User: The target is a rhodanese domain-containing protein from teleost fish, possibly one domain of it, and the starting design is a 94-residue minibinder.

Target: MYQEEDAVYRTVCECHCIPISNFHSTTRMANTVTKEISYEELKALVGKSPKLILIDVRSEEEVAKGHIPGSINIPLSTVEGALKMDPDEFKVRYGVTKPQLDAPELVFHCQIGKRGAMATTKAHELGYVNARNYAGAYSEWSKKEGK

Starting design: QLLLRTIDRMMDLVLMMLEHMSDSKELRRIYQRLSMLYFLAEKGKLEKIVKRFVRKLFKRIKKIYYKNPHFFEDERDAAEDSMKRIKNEIKKLQ

Predicted structure:
């Protein structure tokens, strides 16, 4: 099954002169070291710091079942496009001002930590030098908040 | 647009599954193929072929999901809602 499909994918890429490496890069990013924020530090910011930009990179369907107060949902598959987006379009789409590259309290999180780390790595590659991953993620948050 | 959104939802579902099955070579391969299909769809290239492989990959994602139910208990409702939306979107891509 996959051998037949591999032949088609290879032919398509060769015909359009598109580097194969560009199609495979996103998975490797999960292995880089990322800056992290603890539950205690995040708890102190949620609902108290106007500088906090908390991005939940879970699927739309996961967020519909519960999320951290004040978080903005940008699913991981769309995060790169969102961070490259024109600031006015970002504001219209997500309802908040697009983070500055040096935003001091830009935090990504997911369900159990891995997707958040990938998003944080991508943000660093795009110049968001202070981006941090909440590694405990929604799993830890919901447990500690009694949910 | 619909095609891009459908591929995005499929990639999000696979990424959620990979959080629980991080060593799955099959899921990683599916994600890589979805990324390639997204690139082609974004450029407006080979849409008929892209739609055919989107359908094939969705069938495989569902098969992996249902063979491994204990990995996804906490996300079951979200995952099944996602698969229902993807199914409906694929029907509209006819």
């Amino acid at each position: 099954m996959y051998q037949e499909e591999d032949a088609v994918y290879r032919t398509v890429c060769e015909c359009h002169c598109i580097p194969i490496s560009n199609f495979h890069s996103t998975t490797r990013m999960a292995n880089t070291v990322t800056k992290e924020i603890s539950y205690e530090e995040l708890k102190a910011l949620v609902g108290k710091s106007p500088k906090l930009i908390l991005i939940d990179v879970r699927s739309e369907e996961e967020v519909a079942k519960g999320h951290i107060p004040g978080s903005i949902n940008i699913p991981l598959s769309t995060v790169e496009g969102a961070l490259k987006m024109d600031p006015d379009e970002f504001k219209v789409r997500y309802g908040v001002t697009k983070p500055q590259l040096d935003a001091p309290e830009l935090v990504f999180h997911c369900q159990i930590g891995k997707r958040g780390a990938m998003a944080t790595t991508k943000a660093h590659e795009l110049g968001y030098v202070n981006a941090r991953n909440y590694a405990g993620a929604y799993s830890e948050w919901s447990k500690k908040e009694g949910k | 647009q619909l095609l891009l959104r459908t591929i995005d939802r499929m990639m999000d579902l696979v990424l959620m599954m990979l959080e629980h099955m991080s060593d799955s070579k099959e899921l990683r391969r599916i994600y890589q193929r979805l990324s390639m299909l997204y690139f082609l769809a974004e450029k407006g290239k080979l849409e008929k072929i892209v739609k055919r492989f989107v359908r094939k990959l969705f069938k495989r994602i569902k098969k992996i999901y249902y063979k491994n139910p204990h990995f996804f208990e906490d996300e079951r409702d979200a995952a099944e809602d996602s698969m229902k939306r993807i199914k409906n979107e694929i029907k509209k891509l006819q």

How does the binder sit on the target?

Expert: Every structure and change in binding here comes from a computer model's assessment of the interface, not from measurement.

On the binder's first helix, Arg9 forms salt bridges with target Glu60 and Glu61, Asp12 hydrogen-bonds to target Ser77, and Glu19 meets target Lys114 and Arg115. The second and third helices lay Arg33, Met36, Leu40 and Phe53 against the target helix bearing Glu5, Val8, Tyr9 and Val12. The fourth helix faces target Glu60, Glu61, Glu62 and Lys65. This design is the current lead until a candidate outranks it.

User: What does Met36Ala do to the binder?

Expert: It is predicted to leave binding about the same. Met36, on the second helix, rests against target Tyr9, and alanine touches both Tyr9 and Val12. Contacts also appear elsewhere, including a salt bridge from binder Arg29 to target Asp6, which may offset the smaller side chain. Methionine stays.

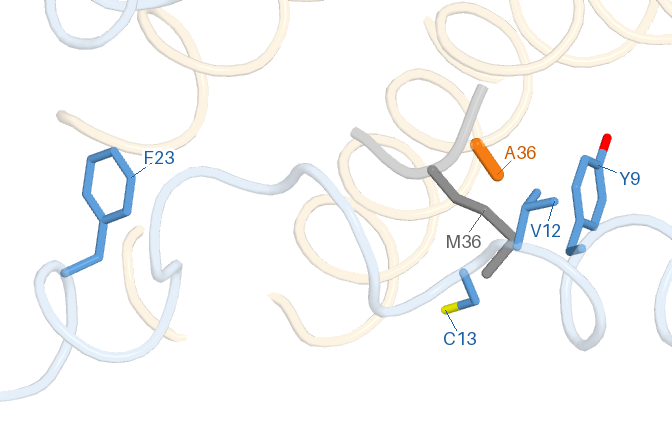
Met36Ala is shown with the old side chain in gray, the new one in orange, and target Tyr9, Val12, Cys13 and Phe23 in blue. Here and below, any dashes link polar atoms that lie close in one sampled model; only those that persist from model to model count as bonds in the text.

User: What about Arg9Gln?

Expert: This substitution is predicted to impair binding. Arginine pairs with target Glu60 and Glu61, and with glutamine the binder can no longer be placed reliably. A neutral amide probably cannot replace a positive charge beside two carboxylates, so Arg9 is kept.

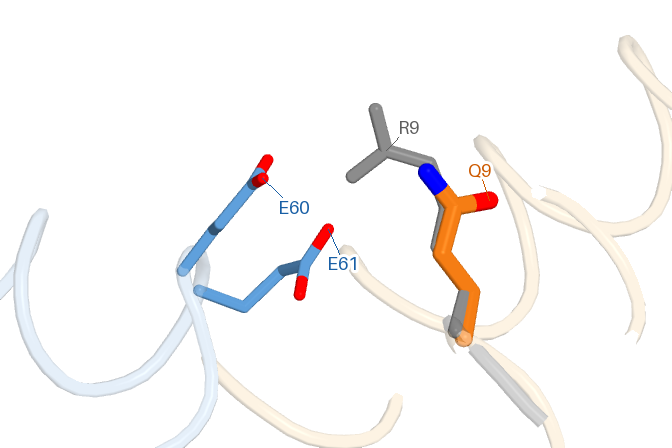
Arg9Gln is shown with target Glu60 and Glu61.

User: And His20Gly?

Expert: Predicted binding is impaired, and the candidate is dropped. His20 only grazes target Ile112, yet the glycine variant has no dependable bound arrangement. So light a contact explains little; glycine's flexibility may instead loosen the first helix right beside binder Glu19.

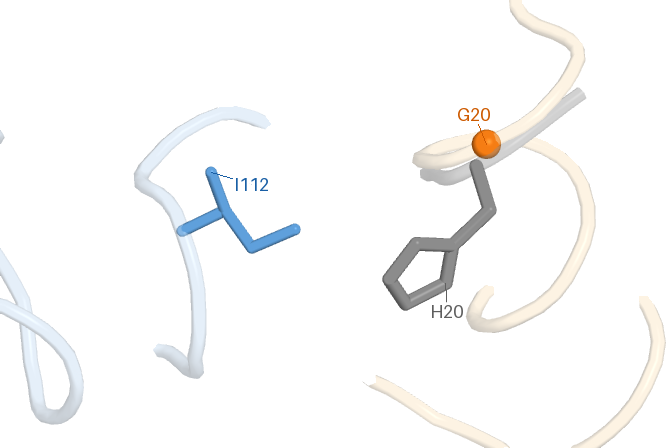
His20Gly appears beside target Ile112.

User: How does Lys45Trp fare?

Expert: No real change in binding is predicted. Neither lysine nor tryptophan makes a lasting target contact from this binder loop. A large aromatic ring seems to add nothing without a surface to cover, and the current lead stands.

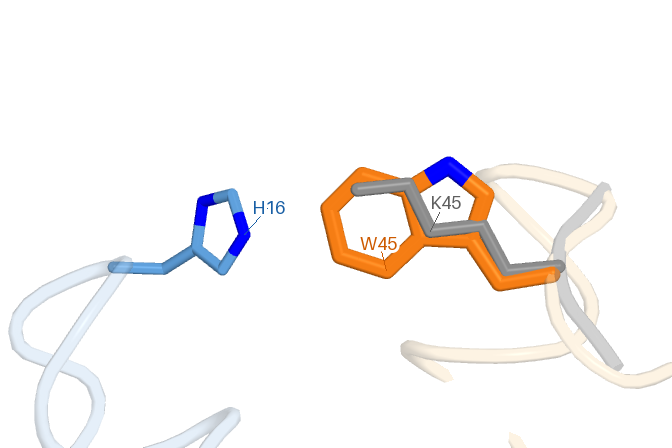
Lys45Trp is shown near target His16, with the old binder laid onto the new pose.

User: What happens with Leu46Gln?

Expert: It is predicted to impair binding severely. Leu46 lies in the same loop, near target Val12 and His16 but without a consistent contact in the current lead. With glutamine, the binder's placement becomes uncertain. Direct contacts do not explain this, though a polar group might disturb hydrophobic packing that positions the loop. Leucine stays.

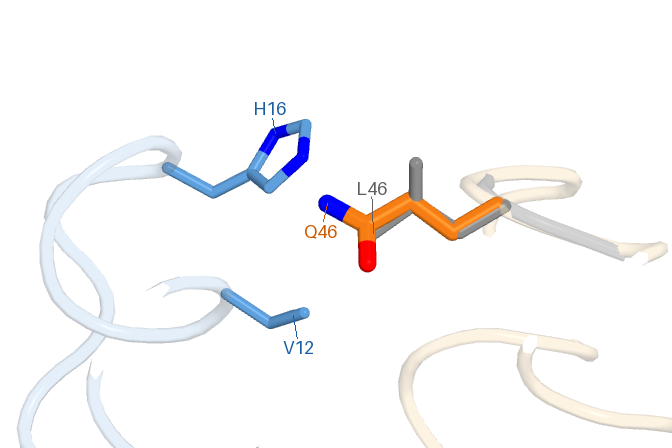
Leu46Gln is laid onto the earlier design's pose, near target Val12 and His16.

User: What about Arg60Met?

Expert: Binding is expected to stay much the same. Neither side chain holds a target contact from this third-helix position, so removing the charge breaks no stable pairing. The substitution is not carried forward.

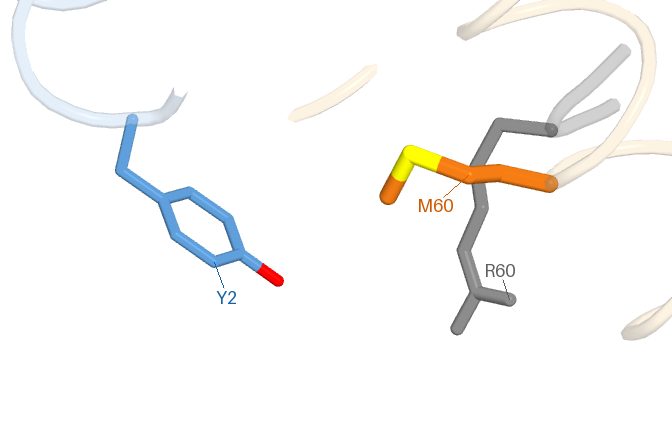
Arg60Met is shown near target Tyr2.

User: And Arg28Gln?

Expert: This one is predicted to improve binding, and it becomes the current lead. Neither arginine nor glutamine engages the target steadily from this spot on the second helix, although binder Arg60 now leans on target Tyr2. The benefit may be indirect, through altered charge or a small shift in seating, but the contacts do not settle it.

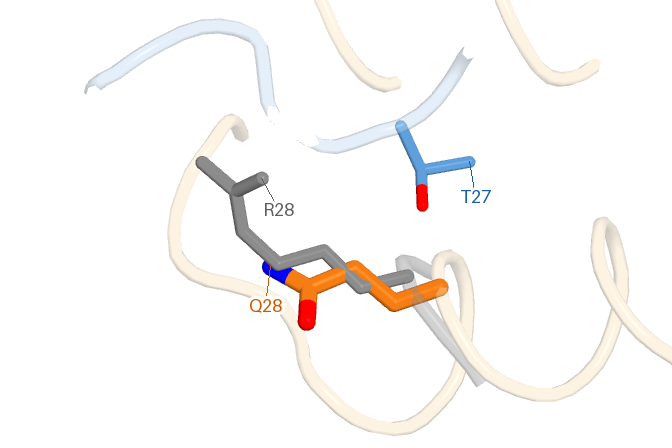
Arg28Gln is shown near target Thr27.

User: With Gln28 in place, what does Met36Leu do?

Expert: Predicted binding is essentially unchanged. In the current lead, methionine touches target Tyr9 and Cys13, while leucine keeps only Tyr9. Together with the alanine result, this suggests that the site accepts nonpolar side chains of several sizes. Met36 remains.

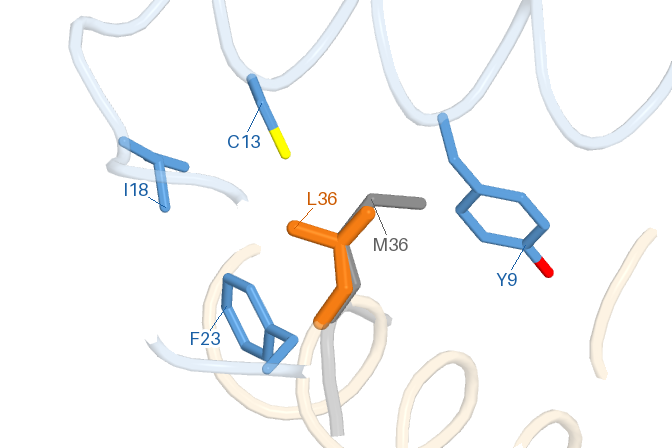
Met36Leu is shown among target Tyr9, Cys13, Ile18 and Phe23.

User: How about Leu18Tyr?

Expert: The substitution is predicted to improve binding. Leu18, on the first helix, has no regular target partner, whereas tyrosine lies against target Thr27 and hydrogen-bonds to its backbone. Its longer reach and hydroxyl group plausibly suit this loop. Elsewhere, binder Glu75 gains a salt bridge with target Arg115, and binder Glu26 loses a hydrogen bond to target Tyr2. Tyr18 joins Gln28 in the current lead.

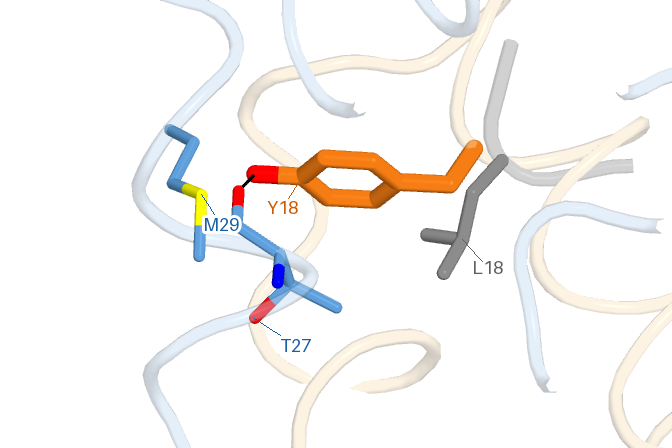
Leu18Tyr is shown with target Thr27 and Met29.

User: What does Tyr31Glu do?

Expert: It is predicted to impair binding greatly. Tyr31, on the second helix, sits against target Thr26, and the glutamate variant yields no trustworthy complex. Trading a broad ring for a carboxylate probably removes useful packing and puts a charge where shedding water is costly. Tyrosine is retained.

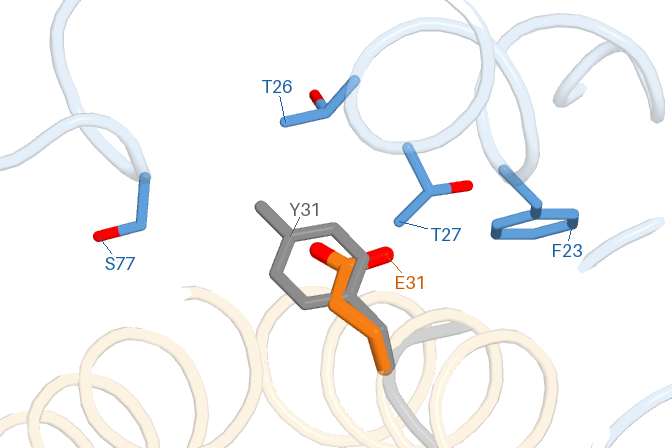
Tyr31Glu is laid onto the earlier design's pose, with target Phe23, Thr26, Thr27 and Ser77.

User: And Glu19Phe?

Expert: Predicted binding is heavily impaired, so the current lead stands. Glu19 nestles against target Ile112, Lys114 and Arg115, hydrogen-bonds to the backbone of Gly113, Lys114 and Arg115, and forms a salt bridge with Arg115. With phenylalanine, no convincing docking emerges. The ring can supply neither the hydrogen bonds nor the charge, which likely accounts for the loss.

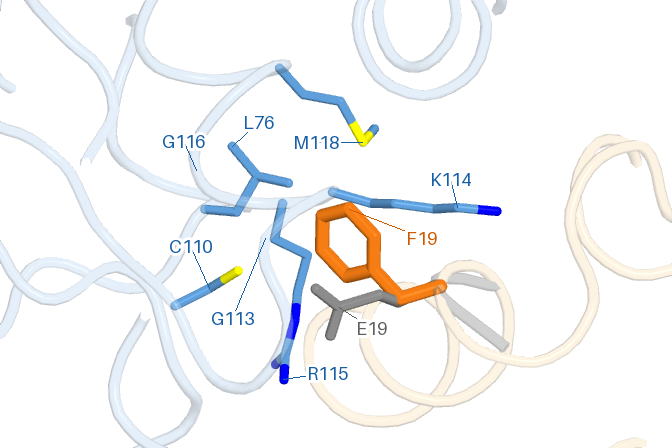
Glu19Phe is laid onto the earlier design's pose, with target residues including Gly113, Lys114 and Arg115.

User: What about Glu19Ala?

Expert: Alanine too is predicted to impair binding sharply. It removes the carboxylate behind that same network, and the binder again lacks a reliable position. Since a small side chain fails as a large one does, crowding alone is an unlikely explanation. The site appears to need the acidic group, and Glu19 stays.

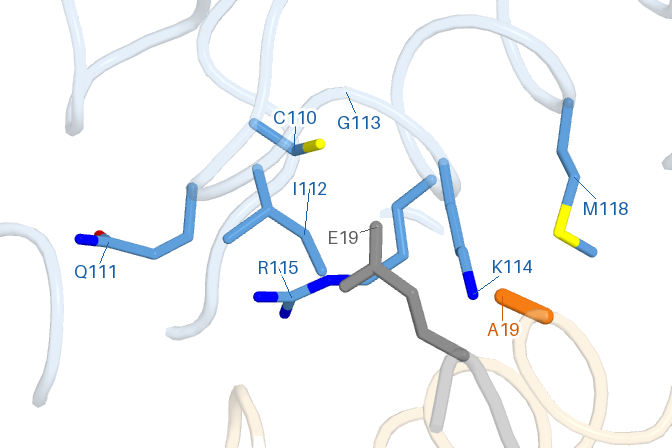
Glu19Ala is shown with target residues including Ile112, Gly113, Lys114 and Arg115.

User: How does Glu75Asp fare?

Expert: It is predicted to impair binding by a wide margin. From a binder loop, Glu75 touches target Glu62 and Gln111 and pairs with Arg115, despite the like charge on Glu62. Aspartate keeps only that unfavorable proximity, apparently being one carbon too short for the useful contacts. Binder Arg33 also loses its salt bridge with target Glu5. Glutamate is kept.

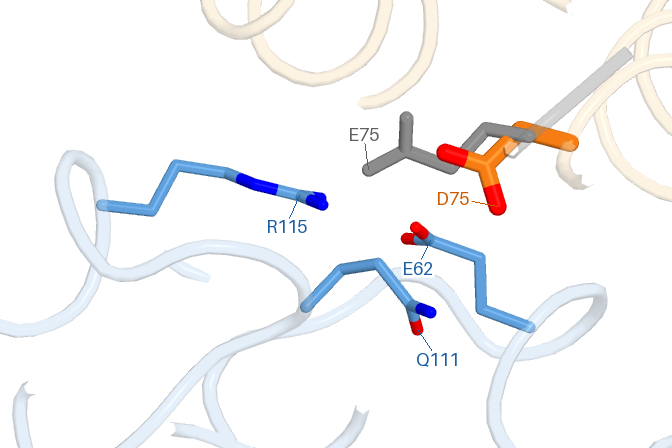
Glu75Asp is shown with target Glu62, Gln111 and Arg115.

User: What happens with Asp81Gln?

Expert: Modelled binding is strongly impaired. Asp81, on the fourth helix, forms a salt bridge with target Lys65, while glutamine merely brushes Lys65 and Glu61. Binder Asp12 and Tyr18 also lose packing against target Pro75 and Thr27, respectively. The charge pair may help seat the whole binder, and Asp81 remains.

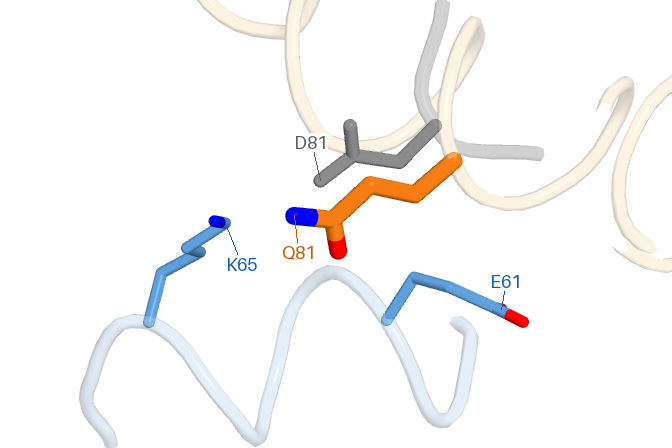
Asp81Gln is shown with target Glu61 and Lys65.

User: And Asp8Leu?

Expert: This substitution is predicted to improve binding greatly. Asp8, on the first helix, scarcely reaches target Ser77 and Thr78, whereas leucine settles against Thr78. A nonpolar side chain can cover threonine's methyl group, and it probably avoids the cost of an unpaired charge at the interface. Binder Glu26 regains its hydrogen bond to target Tyr2, while binder Tyr18 loses its packing with target Thr27. The current lead now carries Leu8, Tyr18 and Gln28.

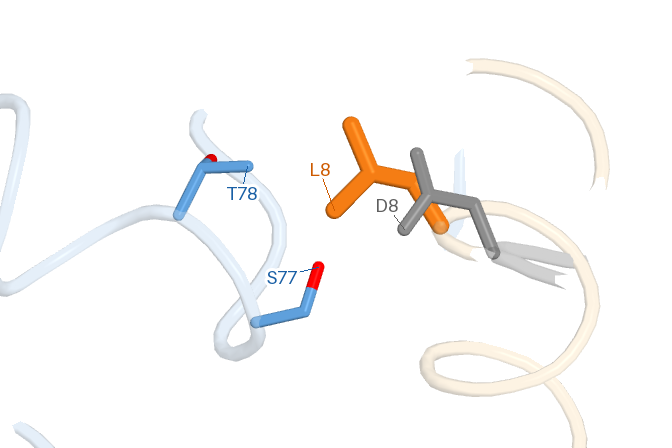
Asp8Leu is shown with target Ser77 and Thr78.

User: What does Arg60Asn do?

Expert: It makes little difference to predicted binding. Arg60 hydrogen-bonds to target Tyr2 in the current lead, and the shorter asparagine only skims that residue. The bond seems dispensable, in keeping with the earlier tolerance of methionine. The substitution is not adopted.

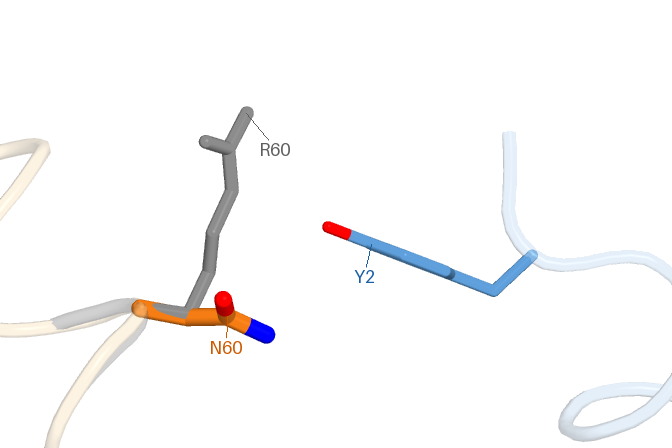
Arg60Asn is shown beside target Tyr2.

User: How about Phe53Asn?

Expert: Binding is predicted to hold about level. Phe53, on the third helix, covers target Val8 and Tyr9, which asparagine hardly reaches. Contacts shift elsewhere: binder Tyr18, Gln28 and Tyr31 meet target Phe23, while binder Met36 leaves it. That rearrangement may compensate for the missing ring. Phe53 stays.

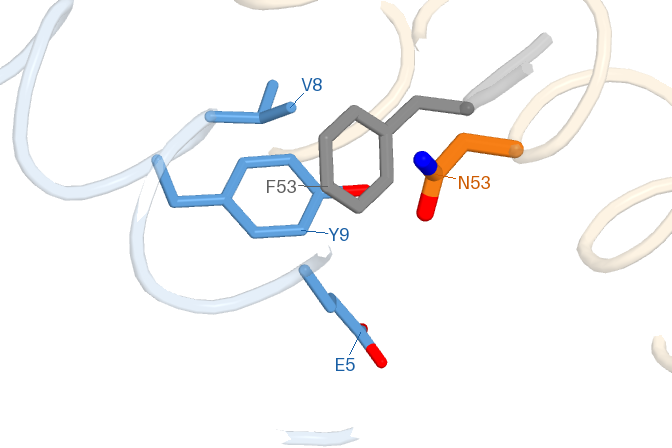
Phe53Asn is shown with target Glu5, Val8 and Tyr9.

User: And Ala78Ile?

Expert: It is predicted to impair binding. Ala78, on the fourth helix, fits against target Glu61 and Glu62, and isoleucine reaches Lys65 as well. Binder Asp77 gains a salt bridge with that lysine, but the bridges from binder Glu75 to target Arg115 and binder Arg85 to target Glu60 disappear. The branched side chain probably nudges its neighbors out of position, so alanine is kept.

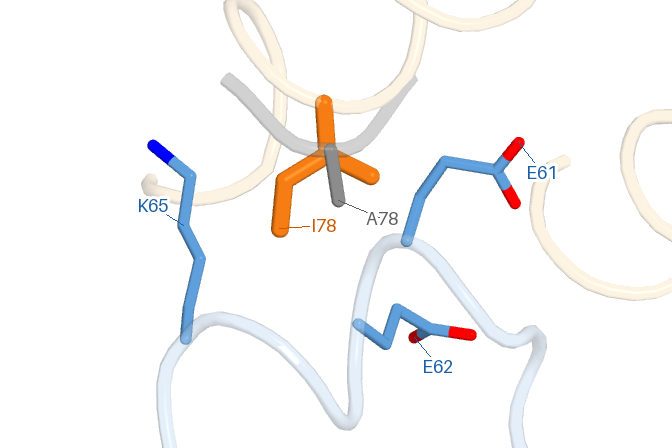
Ala78Ile is shown with target Glu61, Glu62 and Lys65.

User: Which design ranks highest overall?

Expert: The one combining Asp8Leu, Leu18Tyr and Arg28Gln. It is predicted to bind far better than the start, and its interface is modelled with confidence.

Final design: QLLLRTILRMMDLVLMMYEHMSDSKELQRIYQRLSMLYFLAEKGKLEKIVKRFVRKLFKRIKKIYYKNPHFFEDERDAAEDSMKRIKNEIKKLQ

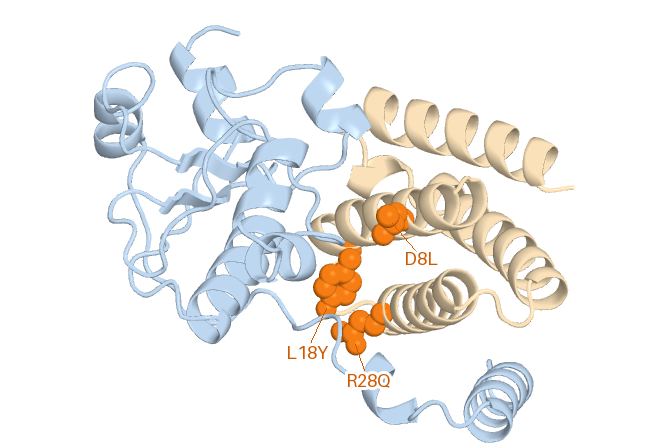
The whole final complex is shown with the target in pale blue, the binder in pale orange, and side chains that differ from the start as orange spheres.

User: What does this target want from a binder?

Expert: The predictions favor well-placed charges: binder Glu19 against the backbone of target Gly113 to Arg115, binder Arg9 beside target Glu60 and Glu61, and binder Asp81 opposite target Lys65. Binder position 75 appears to need glutamate's full length to reach target Arg115.

Around these, they favor a nonpolar leucine at binder position 8 against target Thr78, tyrosine at 31 against target Thr26 and Thr27, and leucine at 46, which touches target Val12 and His16 in the final complex. Tyrosine at binder position 18 and glutamine at 28 are also preferred, though neither has a steady target contact in that complex. Binder positions 36, 45, 53 and 60 tolerate the substitutions tried without a clear gain.

The predictions argue against removing or shortening the binder's key charged side chains, putting glutamate at 31 or glutamine at 46, introducing glycine at 20, and adding bulk at 78, where a small side chain seems to leave room for the neighboring salt bridges.